# Side-chain swaps in a minibinder against a peptidase C39-like protein

The target was a peptidase C39-like domain-containing protein from Synechococcales.

Target sequence: MAWQSQNTNTNANASGSGSGSGSGNANSSGQRECFSCSCAMLARHWGRVPDVEAYNLIRSRHGDTTRARAQLAALRSLGLRASFTTRGCRRDLEEEIAAGQPVAVGWLHHGPLHAPRGGGHWSVVIGFNGSDVIHHDPNGEADLLHGGSTANSDGAGRHYSWDHWLPRWEVEGPGSGWMLSCSG

Starting binder: RRLVAENAVDDDGNPFVVFMLGGDRHEVDRELVPSERDIRRYFRHMPGDVPEDFLRDFIRFVEQ

Predicted starting complex, target first:
């Protein structure tokens, strides 16, 4: 599954990555694009669009980047099955990945581990490795202990431990995770 | 400090709210924000910090 950045590559960043971001759709507000970028990665995974720009054009016909039903309508118009819930749990992620289905997840990006805060953020779960959840994170590498992002703008295949990520996803307790499922 | 918001319905009959925040247009399905608790939960997941005054105005808008 191909990774997609939500940001312009305006940093002479520590990673040295020349990767593009969603600057055409970001308008200095790349933070707003993580949900749509995550859904675009799903649509690309299932072979329905060539890039995030093509996805966002379709999604814009159905509504704003922050509206879950607009993302669902866009994905469904591409012939995909899609569903959204605010009641996701770890087992749901495990079942989707076991079925070969990457999953978009919404979680709290800021604040320390034991007191997570918004802004909310979206990424795509692509797998597991031992105690880690493997994410394609459109905003680069998250700092799960302190909140926000590290200097590493490469969000491809980030290993976020269950212990450090799950409190940010299941903020209101078990079965409170925000997730968008999608399959071709 | 004026909330700019309106109720809308999509082509499938799903009600949602269109609102302005930080100079940007946003949309949220009414089913995600039926109460003060759900509104505060939703805005916790929005990018950036949302002012408390905005949240109170949004709650008032949804409850009328």
């Amino acid at each position: 599954m191909a990774w997609q950045s939500q940001n312009t590559n305006t940093n002479a960043n520590a990673s040295g990555s020349g990767s593009g971001s969603g600057s055409g759709n970001a308008n200095s507000s790349g933070q707003r694009e993580c949900f749509s970028c995550s859904c675009a990665m799903l649509a690309r995974h299932w072979g329905r669009v060539p890039d995030v720009e093509a996805y966002n054009l379709i999604r814009s016909r159905h509504g704003d980047t922050t509206r879950a039903r607009a993302q669902l309508a866009a994905l469904r118009s591409l012939g995909l099955r899609a569903s959204f819930t605010t009641r996701g749990c770890r087992r749901d992620l495990e079942e989707e990945i076991a079925a070969g289905q990457p999953v978009a997840v919404g979680w709290l990006h800021h604040g320390p581990l034991h007191a997570p805060r918004g802004g909310g953020h979206w990424s795509v779960v692509i797998g597991f490795n031992g105690s880690d959840v493997i994410h394609h994170d459109p905003n680069g590498e998250a700092d799960l202990l302190h909140g926000g992002s590290t200097a590493n703008s490469d969000g491809a295949g980030r290993h976020y431990s269950w212990d450090h990520w799950l409190p940010r996803w299941e903020v209101e307790g078990p079965g409170s995770g925000w997730m968008l499922s999608c399959s071709g | 400090r004026r909330l700019v918001a309106e109720n809308a319905v999509d082509d499938d009959g799903n009600p949602f709210v269109v609102f302005m925040l930080g100079g940007d247009r946003h949309e949220v399905d009414r089913e995600l924000v039926p109460s003060e608790r759900d509104i505060r939960r939703y805005f916790r997941h929005m990018p950036g910090d949302v002012p408390e005054d905005f949240l109170r105005d949004f709650i008032r808008f949804v409850e009328q």

All structures here were predicted, and every effect was computed from the modelled interface rather than measured.

## Strand 3 and its surroundings

The first mutant, D29L in binder strand 3, was predicted to bind far more weakly than its parent, the starting design. D29 had formed a salt bridge with target R67 and a hydrogen bond to the backbone of target R69. Leucine can make neither, which may be why the mutant could not be placed reliably.

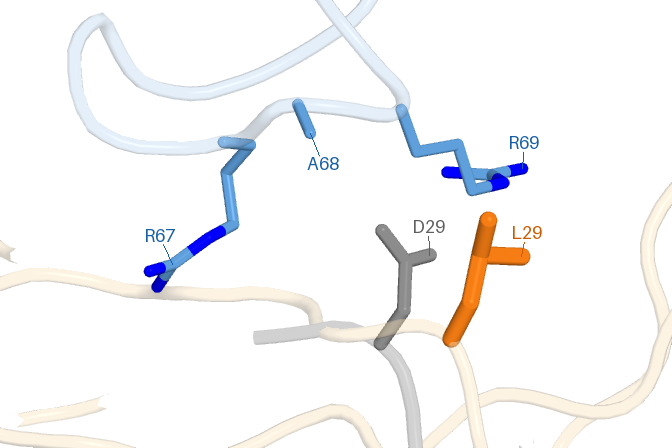
Binder swap D29L beside target R67, A68 and R69, with the old side chain gray, the new one orange and target residues blue. These views use one predicted model apiece and draw its polar contacts as dashes; some don't hold up in repeat predictions, and the text doesn't count them.

Combining D24Y, E27S and D29E in strand 3 with R44W in helix 1 greatly reduced predicted binding. In the parent, binder E27 hydrogen-bonded to the backbone of target D64, while binder D29 and R44 paired with target R67 and E172, respectively. No dependable complex emerged, and no single swap could be blamed.

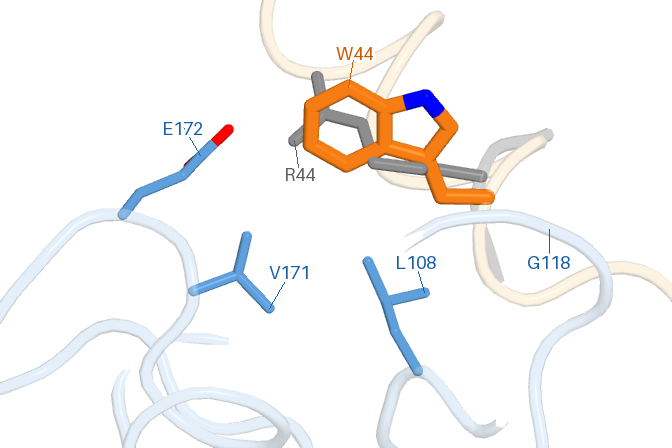
Binder swap R44W with target L108, G118, V171 and E172.

For D29G, the predicted effect was strongly negative. Glycine removed the side chain that had engaged target R67 and R69, and the binding mode became uncertain. Since leucine had fared similarly, the missing carboxylate seemed a likelier cause than size, and D29 stayed.

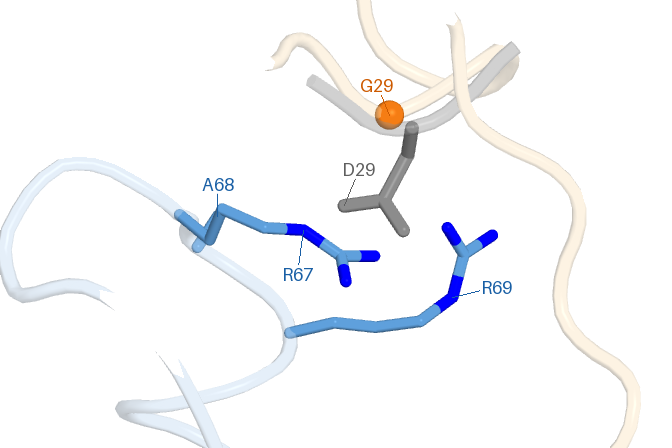
Binder swap D29G with target R67, A68 and R69.

## Helix 1 and the surface around target W178

The helix 1 mutant H45N was predicted to bind more weakly. Histidine had rested against target L108 and W178, with a main-chain hydrogen bond to target G120. The smaller asparagine probably covered these nonpolar side chains less well, though its placement was too uncertain to tell.

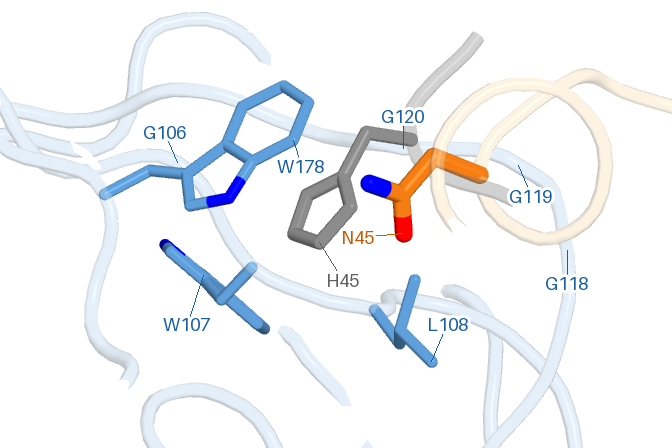
Binder swap H45N with target G106, W107, L108, G118 to G120 and W178.

Predicted binding was also reduced by Y42L, about a helical turn away. Tyrosine had lain against target W178, and the mutant had no convincing docked position. An aromatic ring may suit that tryptophan better than a shorter, branched chain. The starting design remained the parent.

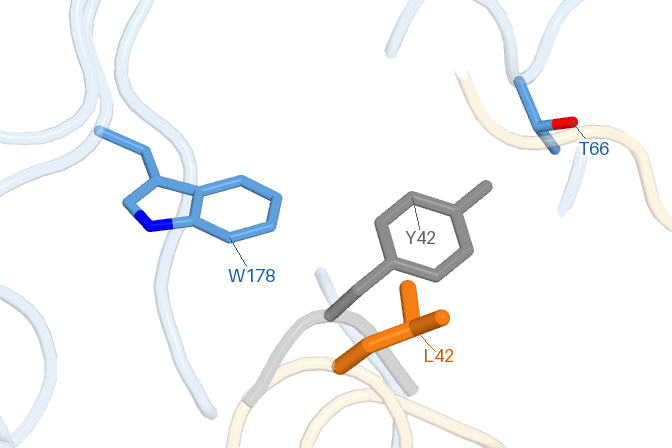
Binder swap Y42L with target T66 and W178.

With P47F, at the end of helix 1, predicted binding improved, and this mutant became the parent. Proline had leaned on target Q31, whereas phenylalanine only grazed the target's G118 to G120 loop. Elsewhere, binder H45 gained a hydrogen bond to target E172, binder M46 met target W178, and binder D49 formed a salt bridge with target R117, while binder R25 lost its bond to target R32. The benefit therefore seemed to come from a reseated binder more than from the ring's own contacts.

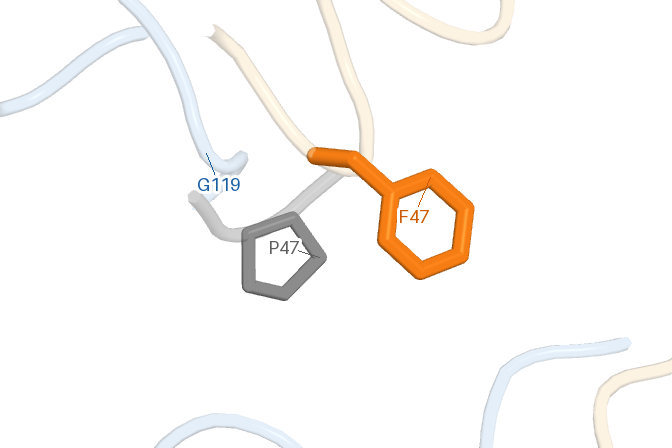
Binder swap P47F near target G119, with the old binder laid onto the new pose.

The H45R mutant was predicted to bind more tightly and was carried forward. Histidine had touched target V171 and W178 and hydrogen-bonded to target E172. Arginine kept that packing, added target L108, formed a salt bridge with E172, and donated hydrogen bonds to the target backbone at G106, W169 and S176. Its main chain bonded to target G119 as well as G120. A long chain with a positive tip appeared to suit this mix of nonpolar walls and oxygen atoms, even though binder R44 lost its own salt bridge to target E172.

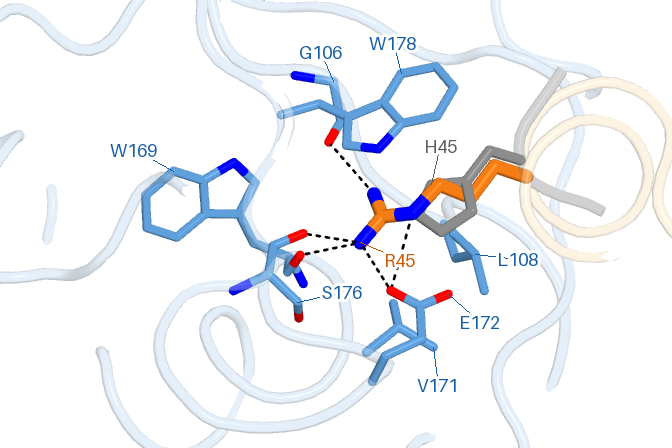
Binder swap H45R with target G106, L108, W169, V171, E172, S176 and W178.

R41E, also in helix 1, left predicted binding essentially unchanged and was not kept at this step. Arginine had paired with target E172 and bonded to the backbone of target T86 and S176. Glutamate gave these up and set a negative charge beside E172, while binder D29 gained a hydrogen bond to the backbone of target A68. The contacts did not readily explain why the cost was so small.

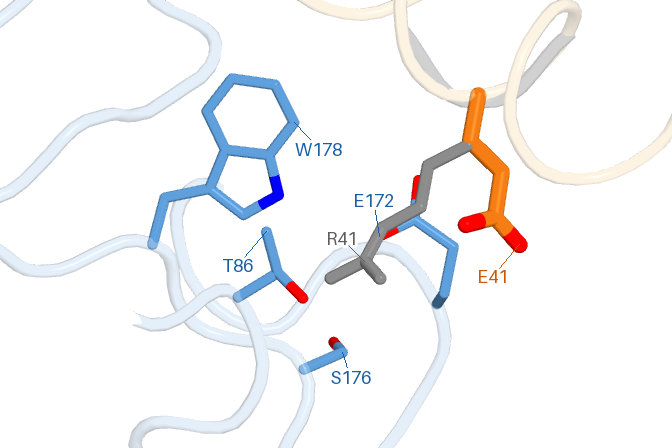
Binder swap R41E with target T86, E172, S176 and W178.

The next mutant joined R30Q in a loop, R41E and M46N in helix 1, and R60E in helix 2. The predicted effect was positive, and all four swaps entered the parent. Binder positions 30 and 60 had no lasting target contact, and E41 again sat beside target E172. Methionine at 46 had pressed against target T66, G120 and W178, whereas asparagine only brushed the surface. Binder D12 gained a hydrogen bond to target H62 and binder D29 one to target A68, while binder E27 lost its bond to target D64. This mutant alone could not assign the credit.

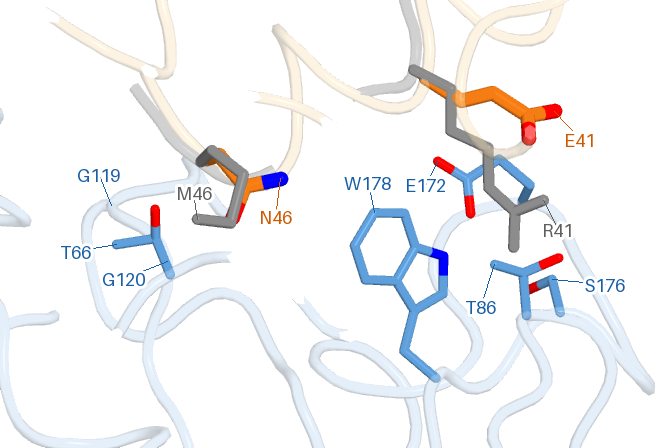
Binder swaps M46N and R41E with target T66, T86, G119, G120, E172, S176 and W178.

## The sheet and helices together

D10W, F16R and E27W in the sheet, together with R45W, sharply reduced predicted binding. The three sheet residues had surrounded target R67, with binder D10 supplying a salt bridge. The swaps removed acids there, introduced a positive charge, and replaced the polar tip of binder R45 with a bulky ring. Any of these might explain why no credible complex was found.

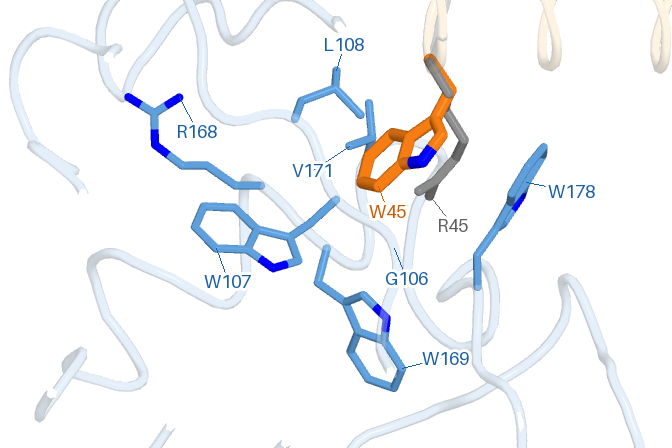
Binder swap R45W, laid onto the parent's pose, with target G106, W107, L108, R168, W169, V171 and W178.

A mutant carrying G22D in a loop, H26Y in strand 3, N46F and E60D was predicted to bind far more weakly. Binder Y26 newly engaged target R32, and binder F46 lay against target Q31, F35, T66 and W178, while the two new aspartates made no persistent contact. The hydrogen bonds to target H62 and A68 disappeared. The added bulk may have shifted the binder, but no swap was isolated.

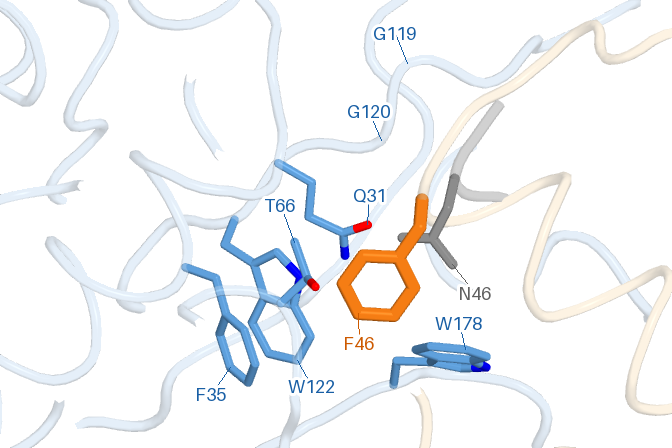
Binder swap N46F with target Q31, F35, T66, G119, G120, W122 and W178.

Y42D had a large negative predicted effect. In this parent the tyrosine only skimmed target W178, so direct contact hardly explained why the mutant lacked a reliable binding mode. Taken with Y42L, the result suggested that the ring supports helix 1 or shields a nonpolar patch where a charge is costly.

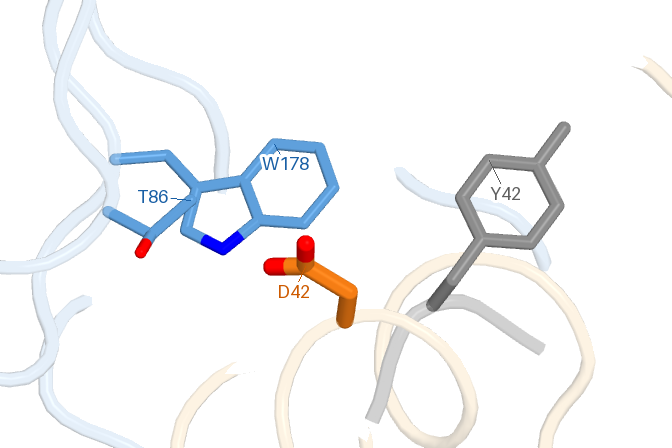
Binder swap Y42D with target T86 and W178.

Predicted binding fell steeply with R45E. Glutamate could not donate arginine's hydrogen bonds to the target backbone and would be expected to repel target E172. The mutant's position was unresolved, but the outcome fitted a site that prefers a long, positive donor.

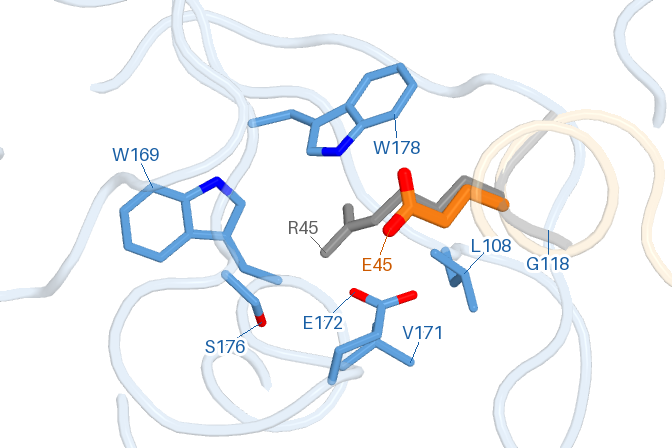
Binder swap R45E, laid onto the parent's pose, with target L108, G118, W169, V171, E172, S176 and W178.

Together, A5V and N7S in strand 1, R37D in helix 1 and V62L in helix 2 gave much weaker predicted binding. None of these positions consistently touched the target before or after. Still, binder D10 stopped packing against target R67, and hydrogen bonds were lost between binder D12 and target H62 and between the main chains of binder R44 and target G118. An indirect effect on the fold was possible, but the cause remained unclear.

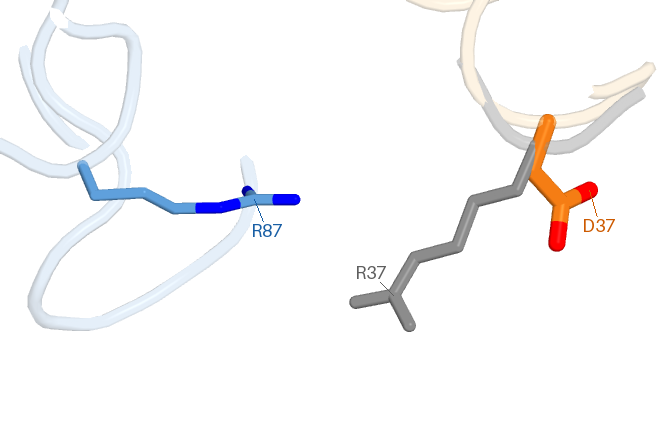
Binder swap R37D with target R87.

## The end of helix 1 and the loop before the helix

The reversion N46M was predicted to bind much more weakly, so N46 stayed. Methionine regained contact with target T66 and W178 and made a backbone hydrogen bond with target Q31, but the bonds to target H62 and G118 were lost. This single swap showed that asparagine was preferred in this parent. As with F46, a large nonpolar side chain may have gained local packing at the expense of the overall fit.

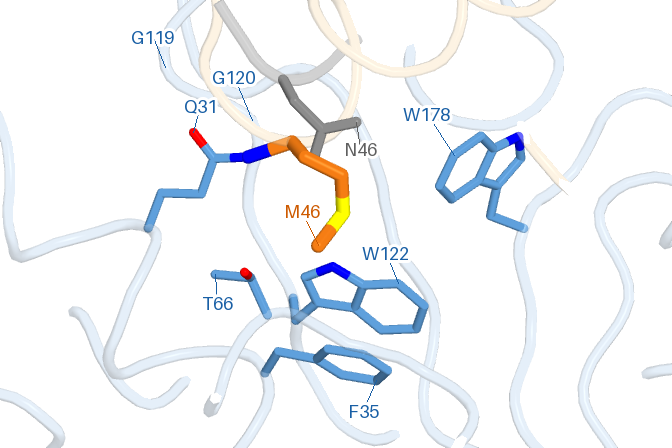
Binder swap N46M with target Q31, F35, T66, G119, G120, W122 and W178.

L32A, in the loop after strand 3, greatly reduced predicted binding. Leucine had nestled against target F84 and W178, which alanine did not reach, and binder R44 lost its main-chain bond to target G118. These aromatic residues apparently needed a sizeable nonpolar partner.

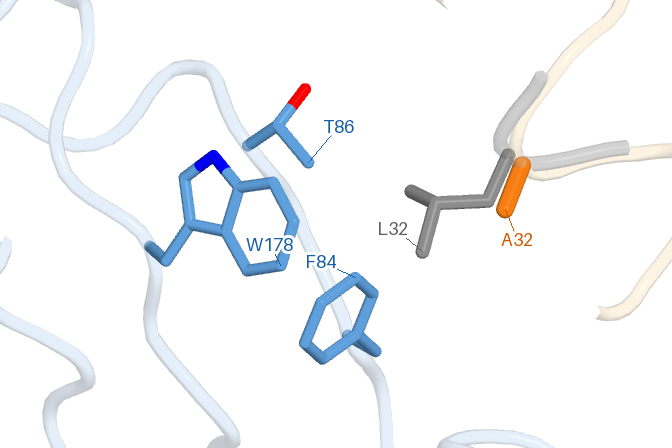
Binder swap L32A with target F84, T86 and W178.

## The whole interface

The best design carried R30Q, R41E, H45R, M46N, P47F and R60E. It was predicted to bind far more tightly than the start, with a confidently modelled interface.

Final binder: RRLVAENAVDDDGNPFVVFMLGGDRHEVDQELVPSERDIREYFRRNFGDVPEDFLRDFIEFVEQ

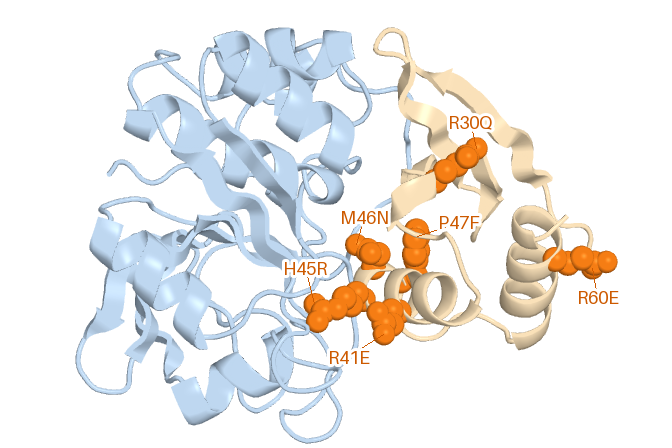
The final complex, with the target pale blue, the binder pale orange and side chains that differ from the start as orange spheres.

The predictions favored a binder that met two unlike surfaces. Facing target R67 and R69, they favored aspartate at binder position 29, accompanied by the acidic D10, E27 and E31 and the aromatic F16, none of which was tested alone. Around target W178, they favored arginine at binder position 45 to reach the target backbone and E172, leucine at 32 to cover target F84, and tyrosine at 42. At the end of helix 1, asparagine at 46 and phenylalanine at 47 were preferred despite their light contacts, while position 41 tolerated either charge.

The swaps to avoid, by these predictions, were those that removed the acid at binder position 29, trimmed the side chain at 32 or 42, put a short or negative residue at 45, or added nonpolar bulk at 46, even when that bulk made new contacts.